A patch of small alanines and oily side chains, mixed with a few charges, poses a chemical problem: a binder must cover nonpolar surface closely without leaving buried polar groups unpaired. Here that patch lies mostly on the helices of a putative MarR family transcriptional regulator from Mycobacteriales, and the binder is a nanobody. The structures and binding effects below, however plausible, are computed rather than measured.

Target sequence: MSEWLDERSMQAWLAYVQMRMKVEGEIAFGLERDGLSGADYEVLASLSAQSDGSMRAKDLARAMNWHKARLSRQLARMDKRGLLTRAQAPDDARGIVVTLSTRGRSTLDGAAPKHAALIRRIFAEQLTEPEAAALISLSAKVIAAVDNEHQID

Starting nanobody: QVQLQESGGGLVQPGGSLRLSCAASGLVFQLYDVSWYRQAPGKERELVATTSSISGSTQYADSVKGRFTISRDNAKNTVSLQMNSLKPEDTAVYYCNLKRLGLFRELDYWGQGTQVTVSS

A model of the two together, with the target as the first chain:
Amino acid sequence: MSEWLDERSMQAWLAYVQMRMKVEGEIAFGLERDGLSGADYEVLASLSAQSDGSMRAKDLARAMNWHKARLSRQLARMDKRGLLTRAQAPDDARGIVVTLSTRGRSTLDGAAPKHAALIRRIFAEQLTEPEAAALISLSAKVIAAVDNEHQID
Amino acid sequence: QVQLQESGGGLVQPGGSLRLSCAASGLVFQLYDVSWYRQAPGKERELVATTSSISGSTQYADSVKGRFTISRDNAKNTVSLQMNSLKPEDTAVYYCNLKRLGLFRELDYWGQGTQVTVSS
């Protein structure tokens, strides 16, 4: 029993996992109507968050917490669909820079209002102020703990 | 609510050093690009230094390169600006800024500023 999560932690973990699955599923249904997978959206949104729409592939993989090979395959599929471009980094022959294309930005802009409205309905409208504050605090701690697990240097 | 609090400003002689700090609360700090801006009397606010939330890369205004160093501590929700070899031209109010570009709106937060005065 001491080797297991205590009851409170077990219930919280179950709640987190089930909420994540339900929210991700509902988002995926919405994005399908715009021709995007959830993975497509996450990549496009991450690139859009950059002021020039560009990121090194290694930084994108780290930001998404994805294995390098998984991201490489996803980027290749999205490149073929014209949603982004990949180019050799100017200061590193082995590095790849990923850039949001005009079509990628247009597709994202078409999807984003509906995505925002869905998030508002299923998530934002369900929160109280104490719940939002708690989630922000919890998220910061868990993300930091995950980042620490991946610290190599 | 989101709060940014700068500290570490003050009066210093030319050639001296100061370390500014900005503490953030009410947000997931590691998600934001962090910048220091400054505004001298009668001048426009200008970018001094920035660090990317994703890459960790840094950029500096030409006027401060080699003298100023930005660093962030995601565990403590703080960003610092180490200012060495200070000059009278560095006299200004220094502001920290947290920014995240996104699909729905730009999230853009500013501190209240801390005064740095470099004078004999």
């Amino acid at each position: 029993m001491s080797e297991w999560l205590d009851e409170r932690s077990m219930q919280a973990w179950l709640a987190y996992v089930q909420m994540r699955m339900k929210v991700e599923g509902e988002i995926a249904f919405g994005l399908e109507r715009d021709g995007l997978s959830g993975a497509d959206y996450e990549v496009l949104a991450s690139l859009s968050a950059q002021s020039d729409g560009s990121m090194r592939a290694k930084d994108l993989a780290r930001a998404m917490n994805w294995h390098k090979a998984r991201l490489s395959r996803q980027l290749a599929r999205m490149d073929k669909r014209g949603l982004l471009t990949r180019a050799q980094a100017p200061d590193d022959a082995r590095g790849i820079v990923v850039t949001l294309s005009t079509r990628g930005r247009s597709t994202l802009d078409g999807a984003a209002p509906k995505h925002a409205a869905l998030i508002r309905r299923i998530f934002a409208e369900q929160l109280t102020e104490p719940e939002a504050a708690a989630l922000i605090s919890l998220s910061a701690k868990v993300i930091a703990a995950v980042d620490n697990e991946h610290q190599i240097d | 609510q989101v709060q940014l609090q700068e500290s570490g400003g003050g009066l210093v002689q030319p050639g001296g050093s100061l370390r500014l700090s900005c503490a953030a609360s009410g947000l997931v700090f590691q998600l934001y690009d962090v910048s220091w801006y400054r505004q001298a009397p009668g001048k426009e606010r200008e970018l001094v230094a920035t660090t990317s939330s994703i890459s960790g890369s840094t950029q500096y205004a030409d006027s401060v390169k080699g003298r100023f160093t930005i660093s962030r501590d995601n565990a403590k929700n703080t960003v610092s600006l180490q200012m060495n070899s200070l000059k009278p031209e560095d006299t200004a109010v220094y502001y920290c800024n947290l920014k995240r570009l996104g699909l729905f709106r730009e999230l853009d937060y500013w501190g209240q500023g801390t005064q740095v005065t470099v004078s004999s």

Numbering runs sequentially along each chain, not by an antibody scheme. Every mutant is made from the template, the best design so far, by swaps in the nanobody's binding loops, CDR1, CDR2 and CDR3.

## Mutant 1

Problem: Is G26T+I54S+S55Y predicted to strengthen or weaken binding?

Solution: It is predicted to weaken it greatly, so the template stays. In CDR2, binder Ile54 rests against target Met55 and Asp59, and its backbone hydrogen-bonds to target Arg62. Serine offers less nonpolar surface, but the mutant cannot be placed reliably, so the cause is uncertain.

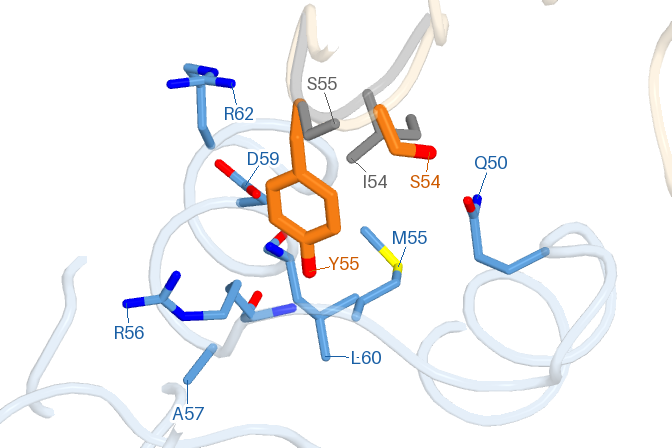
S55Y and I54S, overlaid on the template's pose near target Met55, Asp59 and Arg62, with old side chains gray, new ones orange and target residues blue. Here and below, any dashes link polar atoms that lie close in one sampled model; only those that persist from model to model count as bonds in the text.

## Mutant 2

Problem: Is Q30W+S55E+L101I enhancing, neutral or detrimental for affinity?

Solution: Strongly detrimental, by prediction, with no dependable binding geometry. In the template, Gln30 meets target Ile143 and Leu101 meets target Ala49. Tryptophan may crowd the first site, or Glu55 may repel target Asp59.

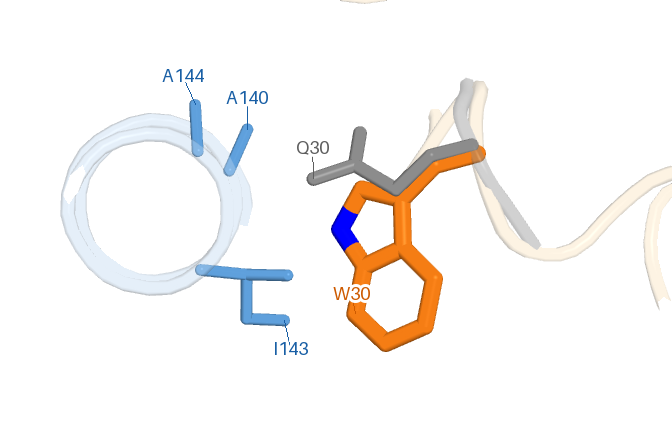
Q30W, overlaid on the template's pose near target Ala140, Ile143 and Ala144.

## Mutant 3

Problem: Could S55N+L101N boost binding?

Solution: Yes, predicted binding improves, and this becomes the template. Binder Ser55 only grazes target Asp59, whereas the longer Asn55 hydrogen-bonds to it. In CDR3, Asn101 keeps leucine's contact with target Ala49 and adds a hydrogen bond to the target backbone at Ser48. Together the amides seem to outweigh binder Leu103 losing contact with target Ala45.

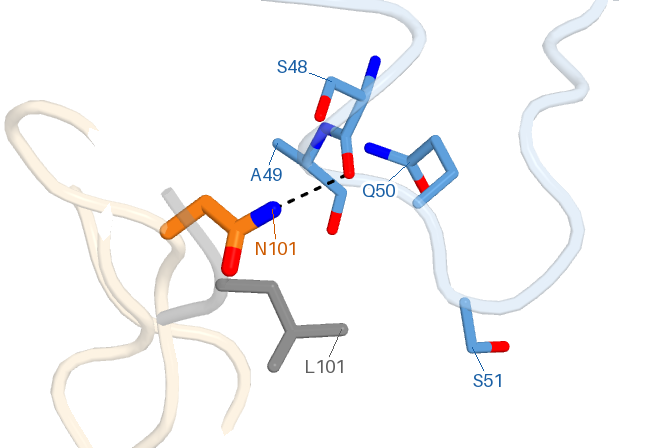
L101N beside target Ser48, Ala49 and Gln50.

## Mutant 4

Problem: Is L31R+N101T+F104I a stronger binder?

Solution: No, it is predicted to be far weaker, and its placement is unresolved. The swaps replace hydrogen-bonding Asn101, remove the Phe104 ring from target Ala112, His115 and Ala116, and add charge at position 31, which has no steady contact in the template. No single swap can be blamed.

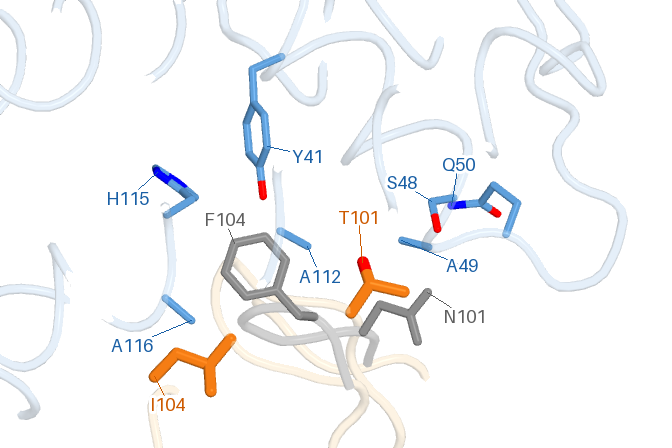
F104I and N101T, overlaid on the template's pose near target Ser48, Ala49, Ala112 and His115.

## Mutant 5

Problem: N101D+L103I: keep or toss?

Solution: Toss; predicted binding worsens. Binder Asp101 still touches target Ala49 but loses the bond to Ser48, perhaps because a carboxylate cannot donate a hydrogen bond. Binder Ile103 sits against target Ala116 and Ile119, where leucine only brushes His115 and Ile119, yet that does not rescue the pair.

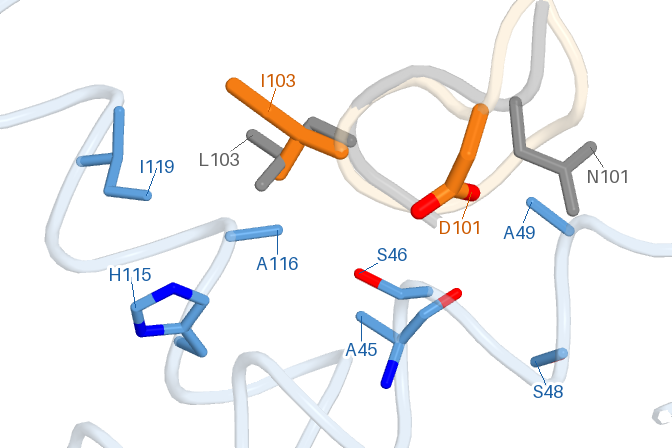
L103I and N101D with target Ser48, Ala49, Ala116 and Ile119.

## Mutant 6

Problem: Is L27Y+I54P predicted to strengthen or weaken binding?

Solution: It is predicted to weaken it sharply, leaving no trustworthy pose. Binder Leu27 only skims target Ile136, while Ile54 supplies both packing and a backbone hydrogen bond. Proline restricts the backbone and lacks an amide hydrogen, so it may distort CDR2.

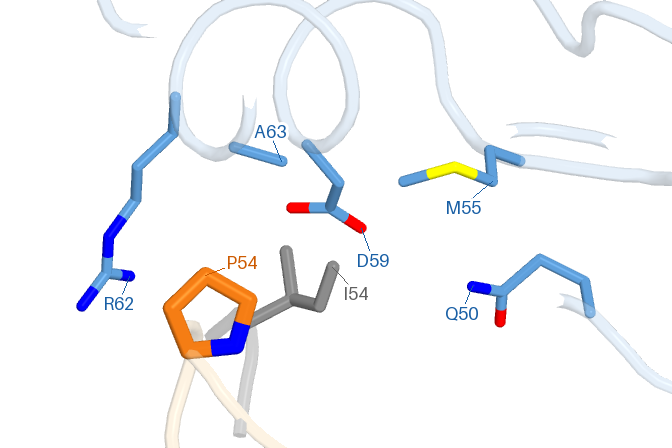
I54P, overlaid on the template's pose near target Met55, Asp59 and Arg62.

## Mutant 7

Problem: Is V28W+N101L+F104T enhancing, neutral or detrimental?

Solution: Highly detrimental to predicted affinity. Binder Val28 fits against target Ile136 and Ala140, where tryptophan may be too large. The other swaps remove the Asn101 amide and the Phe104 ring. Without a credible pose, all remain suspects.

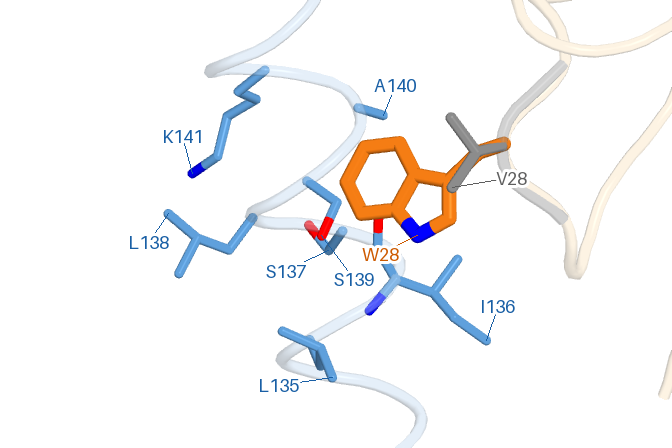
V28W, overlaid on the template's pose near target Ile136, Ser139 and Ala140.

## Mutant 8

Problem: Could V28I+I54G+N101L boost binding?

Solution: No, it is expected to reduce it. Binder Ile28 keeps valine's contacts, but Gly54 gives up packing against target Met55 and Asp59, and the CDR2 hydrogen bonds to Asp59 and Arg62 vanish. Binder Leu101 now meets target Met55 and Ala63, and binder Arg100 bonds to the Ala63 backbone. This suggests a shifted fit that does not repay the losses.

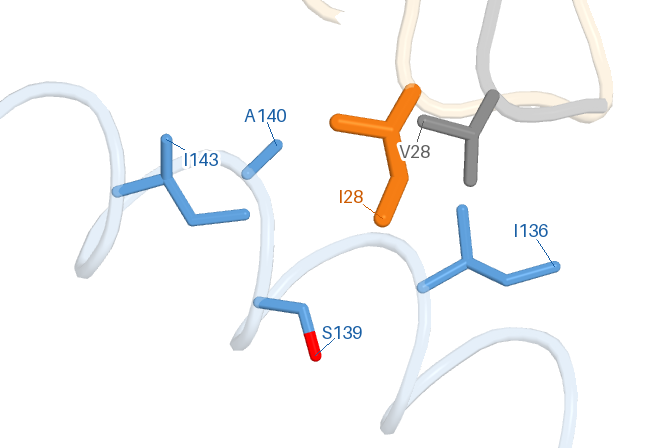
V28I against target Ile136, Ala140 and Ile143.

## Mutant 9

Problem: Is Q30I+I54W+L103N a stronger binder?

Solution: No, it is modelled as much weaker, with no clear docking position. Isoleucine cannot reproduce the hydrogen bond from binder Gln30 to the backbone of target Ala140. Trp54 may also crowd the CDR2 contact, while Asn103 brings polarity near a largely nonpolar surface.

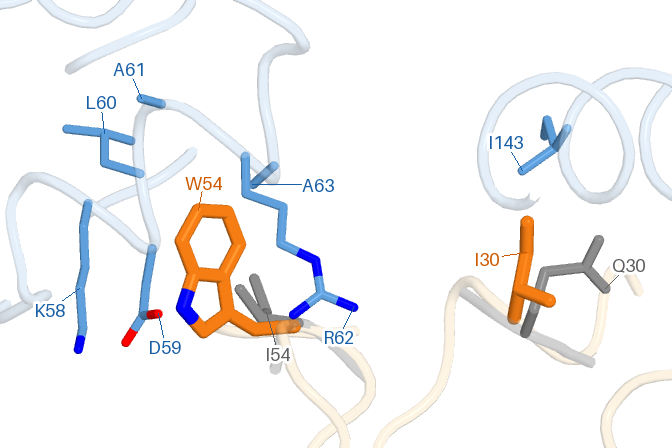
I54W and Q30I, overlaid on the template's pose near target Asp59, Arg62 and Ile143.

## Mutant 10

Problem: Q30K+F104I+R105F: keep or toss?

Solution: Keep; predicted binding improves, making this the template. Binder Lys30 stays against target Ile143 and trades the Ala140 hydrogen bond for a salt bridge with Asp147. Its hydrocarbon stem and charged tip suit those neighbours. Binder Ile104 covers target Ala112 and Ala116, Leu103 gains target Leu108 and Ala112, and Phe105 makes no steady contact. Credit cannot be divided, but F104I, also present in mutant 4, is evidently acceptable in this company.

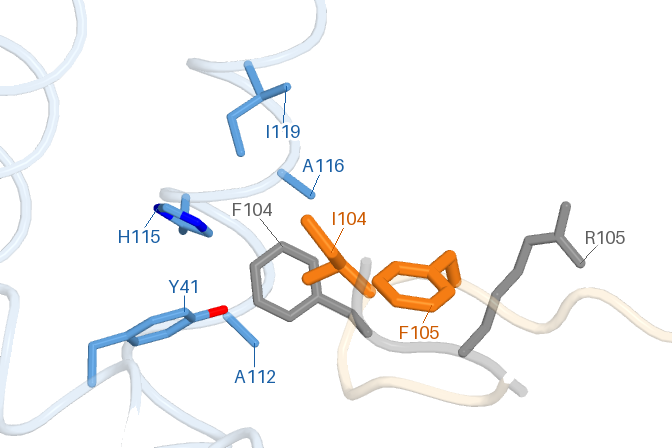
F104I and R105F with target Ala112, His115 and Ala116.

## Mutant 11

Problem: Is G26F+K30L+N55P predicted to strengthen or weaken binding?

Solution: It is predicted to weaken it greatly. Binder Leu30 retains target Ile143 but loses the Asp147 salt bridge, and Pro55 loses the hydrogen bond to target Asp59. Binder Phe26, like glycine, hardly reaches target Ile136. Losing both aspartate partnerships is the likely explanation.

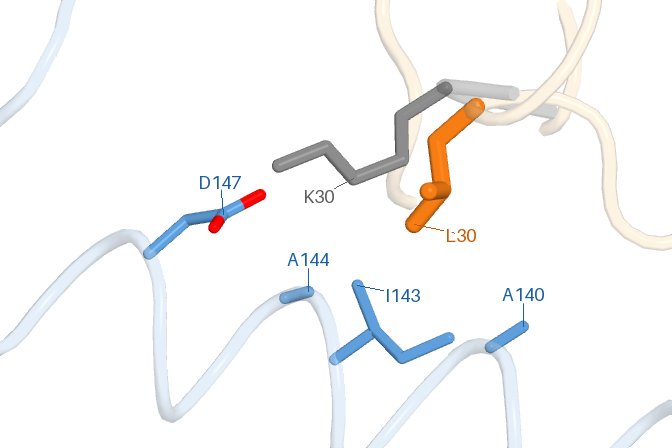
K30L beside target Ile143 and Asp147.

## Mutant 12

Problem: Is G26K+L27K+L103Y enhancing, neutral or detrimental?

Solution: Severely detrimental in the prediction, which yields no reliable complex. Binder Leu103 nestles among target Tyr41, Leu108 and Ala112, where tyrosine may not fit. The two lysines might also be poor neighbours for nonpolar target Ile136.

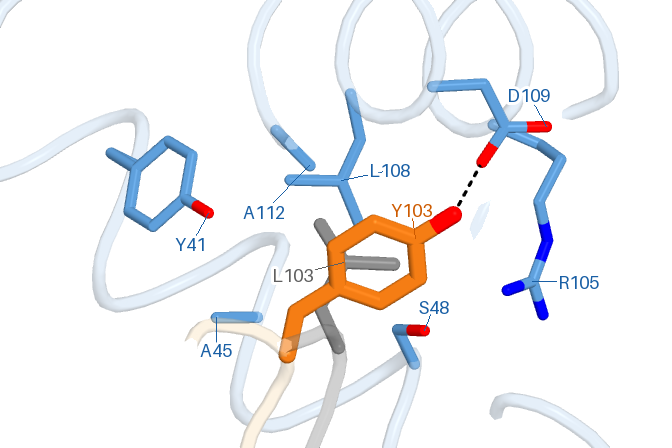
L103Y with target Tyr41, Leu108 and Ala112.

## Mutant 13

Problem: Could I54V+I104L boost binding?

Solution: No, computed binding falls. Binder Val54 keeps target Asp59 and picks up Met55, but Leu104 loses target Ala116, and neighbouring Leu103 loses target Tyr41. Since leucine and isoleucine are the same size, branching at 104 may matter, although that swap is not isolated.

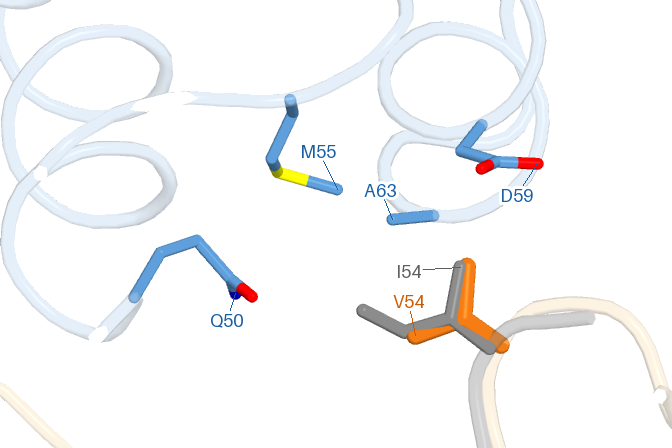
I54V beside target Met55, Asp59 and Ala63.

## Mutant 14

Problem: Is L27E+N101E+I104V a stronger binder?

Solution: No, it is predicted to be far weaker. Binder Leu27 and Asn101 make only glancing contacts in this template, with target Ile136 and Ala49 respectively. Glutamates there may be costly to strip of water, and valine shortens the side chain covering target Ala112 and Ala116. No firm pose is available to check either idea.

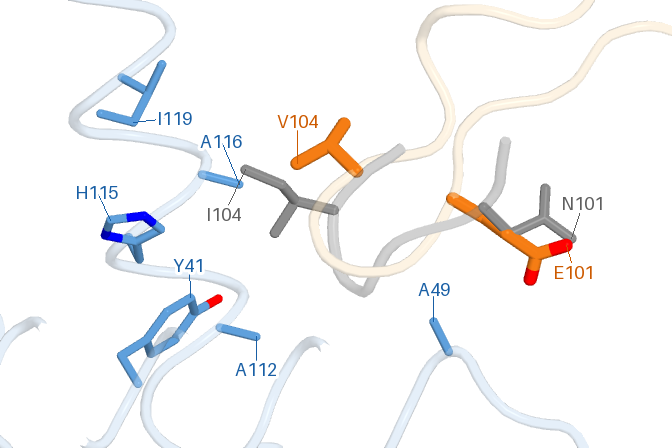
I104V and N101E with target Ala49, Ala112 and Ala116.

## Mutant 15

Problem: L27M+N55T: keep or toss?

Solution: Either; predicted binding is about the same, and the template stays. Binder Met27 is as peripheral as leucine. Thr55 still leans on target Asp59 without hydrogen-bonding to it, and a new backbone bond to target Arg62 may compensate.

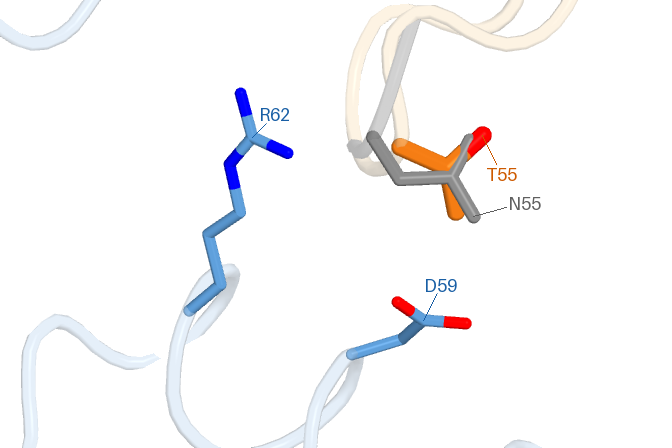
N55T beside target Asp59 and Arg62.

## Mutant 16

Problem: Is K99R+L103P+D108N predicted to strengthen or weaken binding?

Solution: It is predicted to strengthen it, and becomes the template. Binder Pro103 keeps target Tyr41 and Leu108 while exchanging Ala112 for Ala45. Its compact ring may suit that surface and stiffen CDR3. Binder positions 99 and 108 have no steady target contact before or after, but could contribute indirectly.

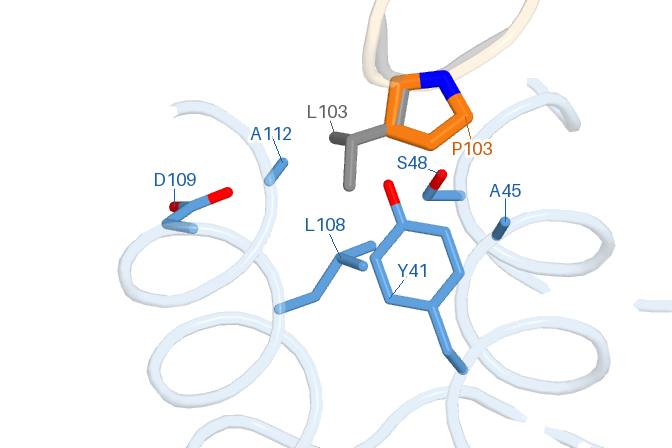
L103P among target Tyr41, Ala45 and Leu108.

## Mutant 17

Problem: Is G26N+L27F+I104Y enhancing, neutral or detrimental?

Solution: Detrimental to predicted affinity. Binder Asn26 gains contact with target Ala133 and Ile136, while Phe27 remains marginal. Binder Tyr104 keeps target Ala112 but trades Ala116 for Pro113, so the larger, more polar side chain may sit less well on this helix.

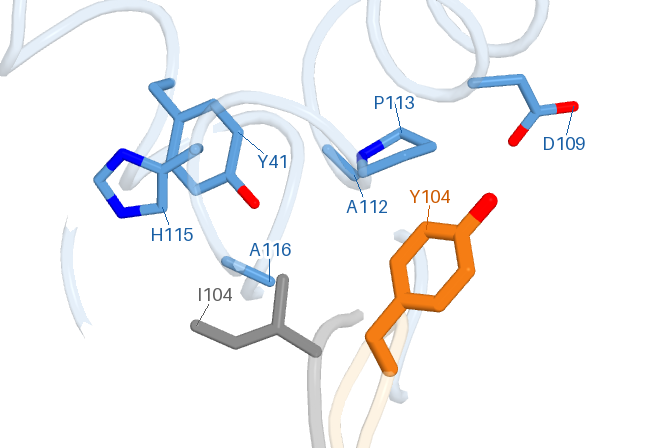
I104Y with target Ala112, Pro113 and Ala116.

## The resulting design

The best design is mutant 16, which carries Q30K+S55N+K99R+L101N+L103P+F104I+R105F+D108N relative to the start. It is predicted to bind far better than the starting nanobody, with moderate confidence in its modelled interface.

Final sequence: QVQLQESGGGLVQPGGSLRLSCAASGLVFKLYDVSWYRQAPGKERELVATTSSINGSTQYADSVKGRFTISRDNAKNTVSLQMNSLKPEDTAVYYCNLRRNGPIFELNYWGQGTQVTVSS

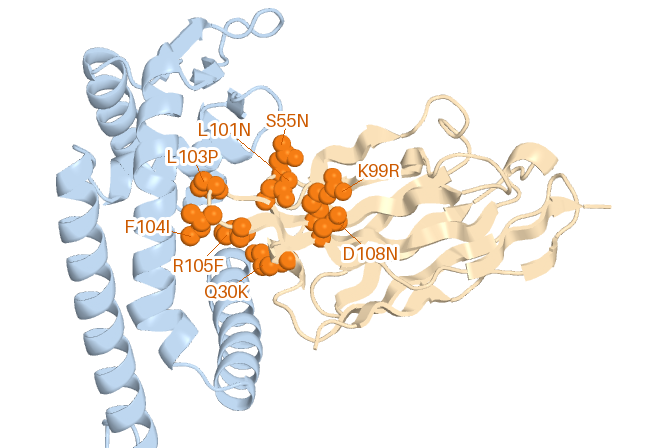
The whole final complex, with the target pale blue, the binder pale orange and side chains that differ from the start as orange spheres.

## What this target wants

The predictions favor compact nonpolar side chains together with polar partners for two target aspartates. In CDR1, Val28 covers target Ala140, while Lys30 lies along target Ile143 and pairs with Asp147. In CDR2, Ile54 rests on target Asp59 and Ala63, and Asn55 hydrogen-bonds to Asp59, with threonine apparently a workable alternative. In CDR3, Pro103 fits target Tyr41, Ala45 and Leu108, and Ile104 spans target Ala112 and Ala116.

The predictions disfavor mutants that put tryptophan or tyrosine at these positions, cut position 54 down to glycine or serine, abandon both aspartates, add charge at 26 or 27, or place an acid at 101. Because every mutant combines swaps, these preferences are inferences from combinations.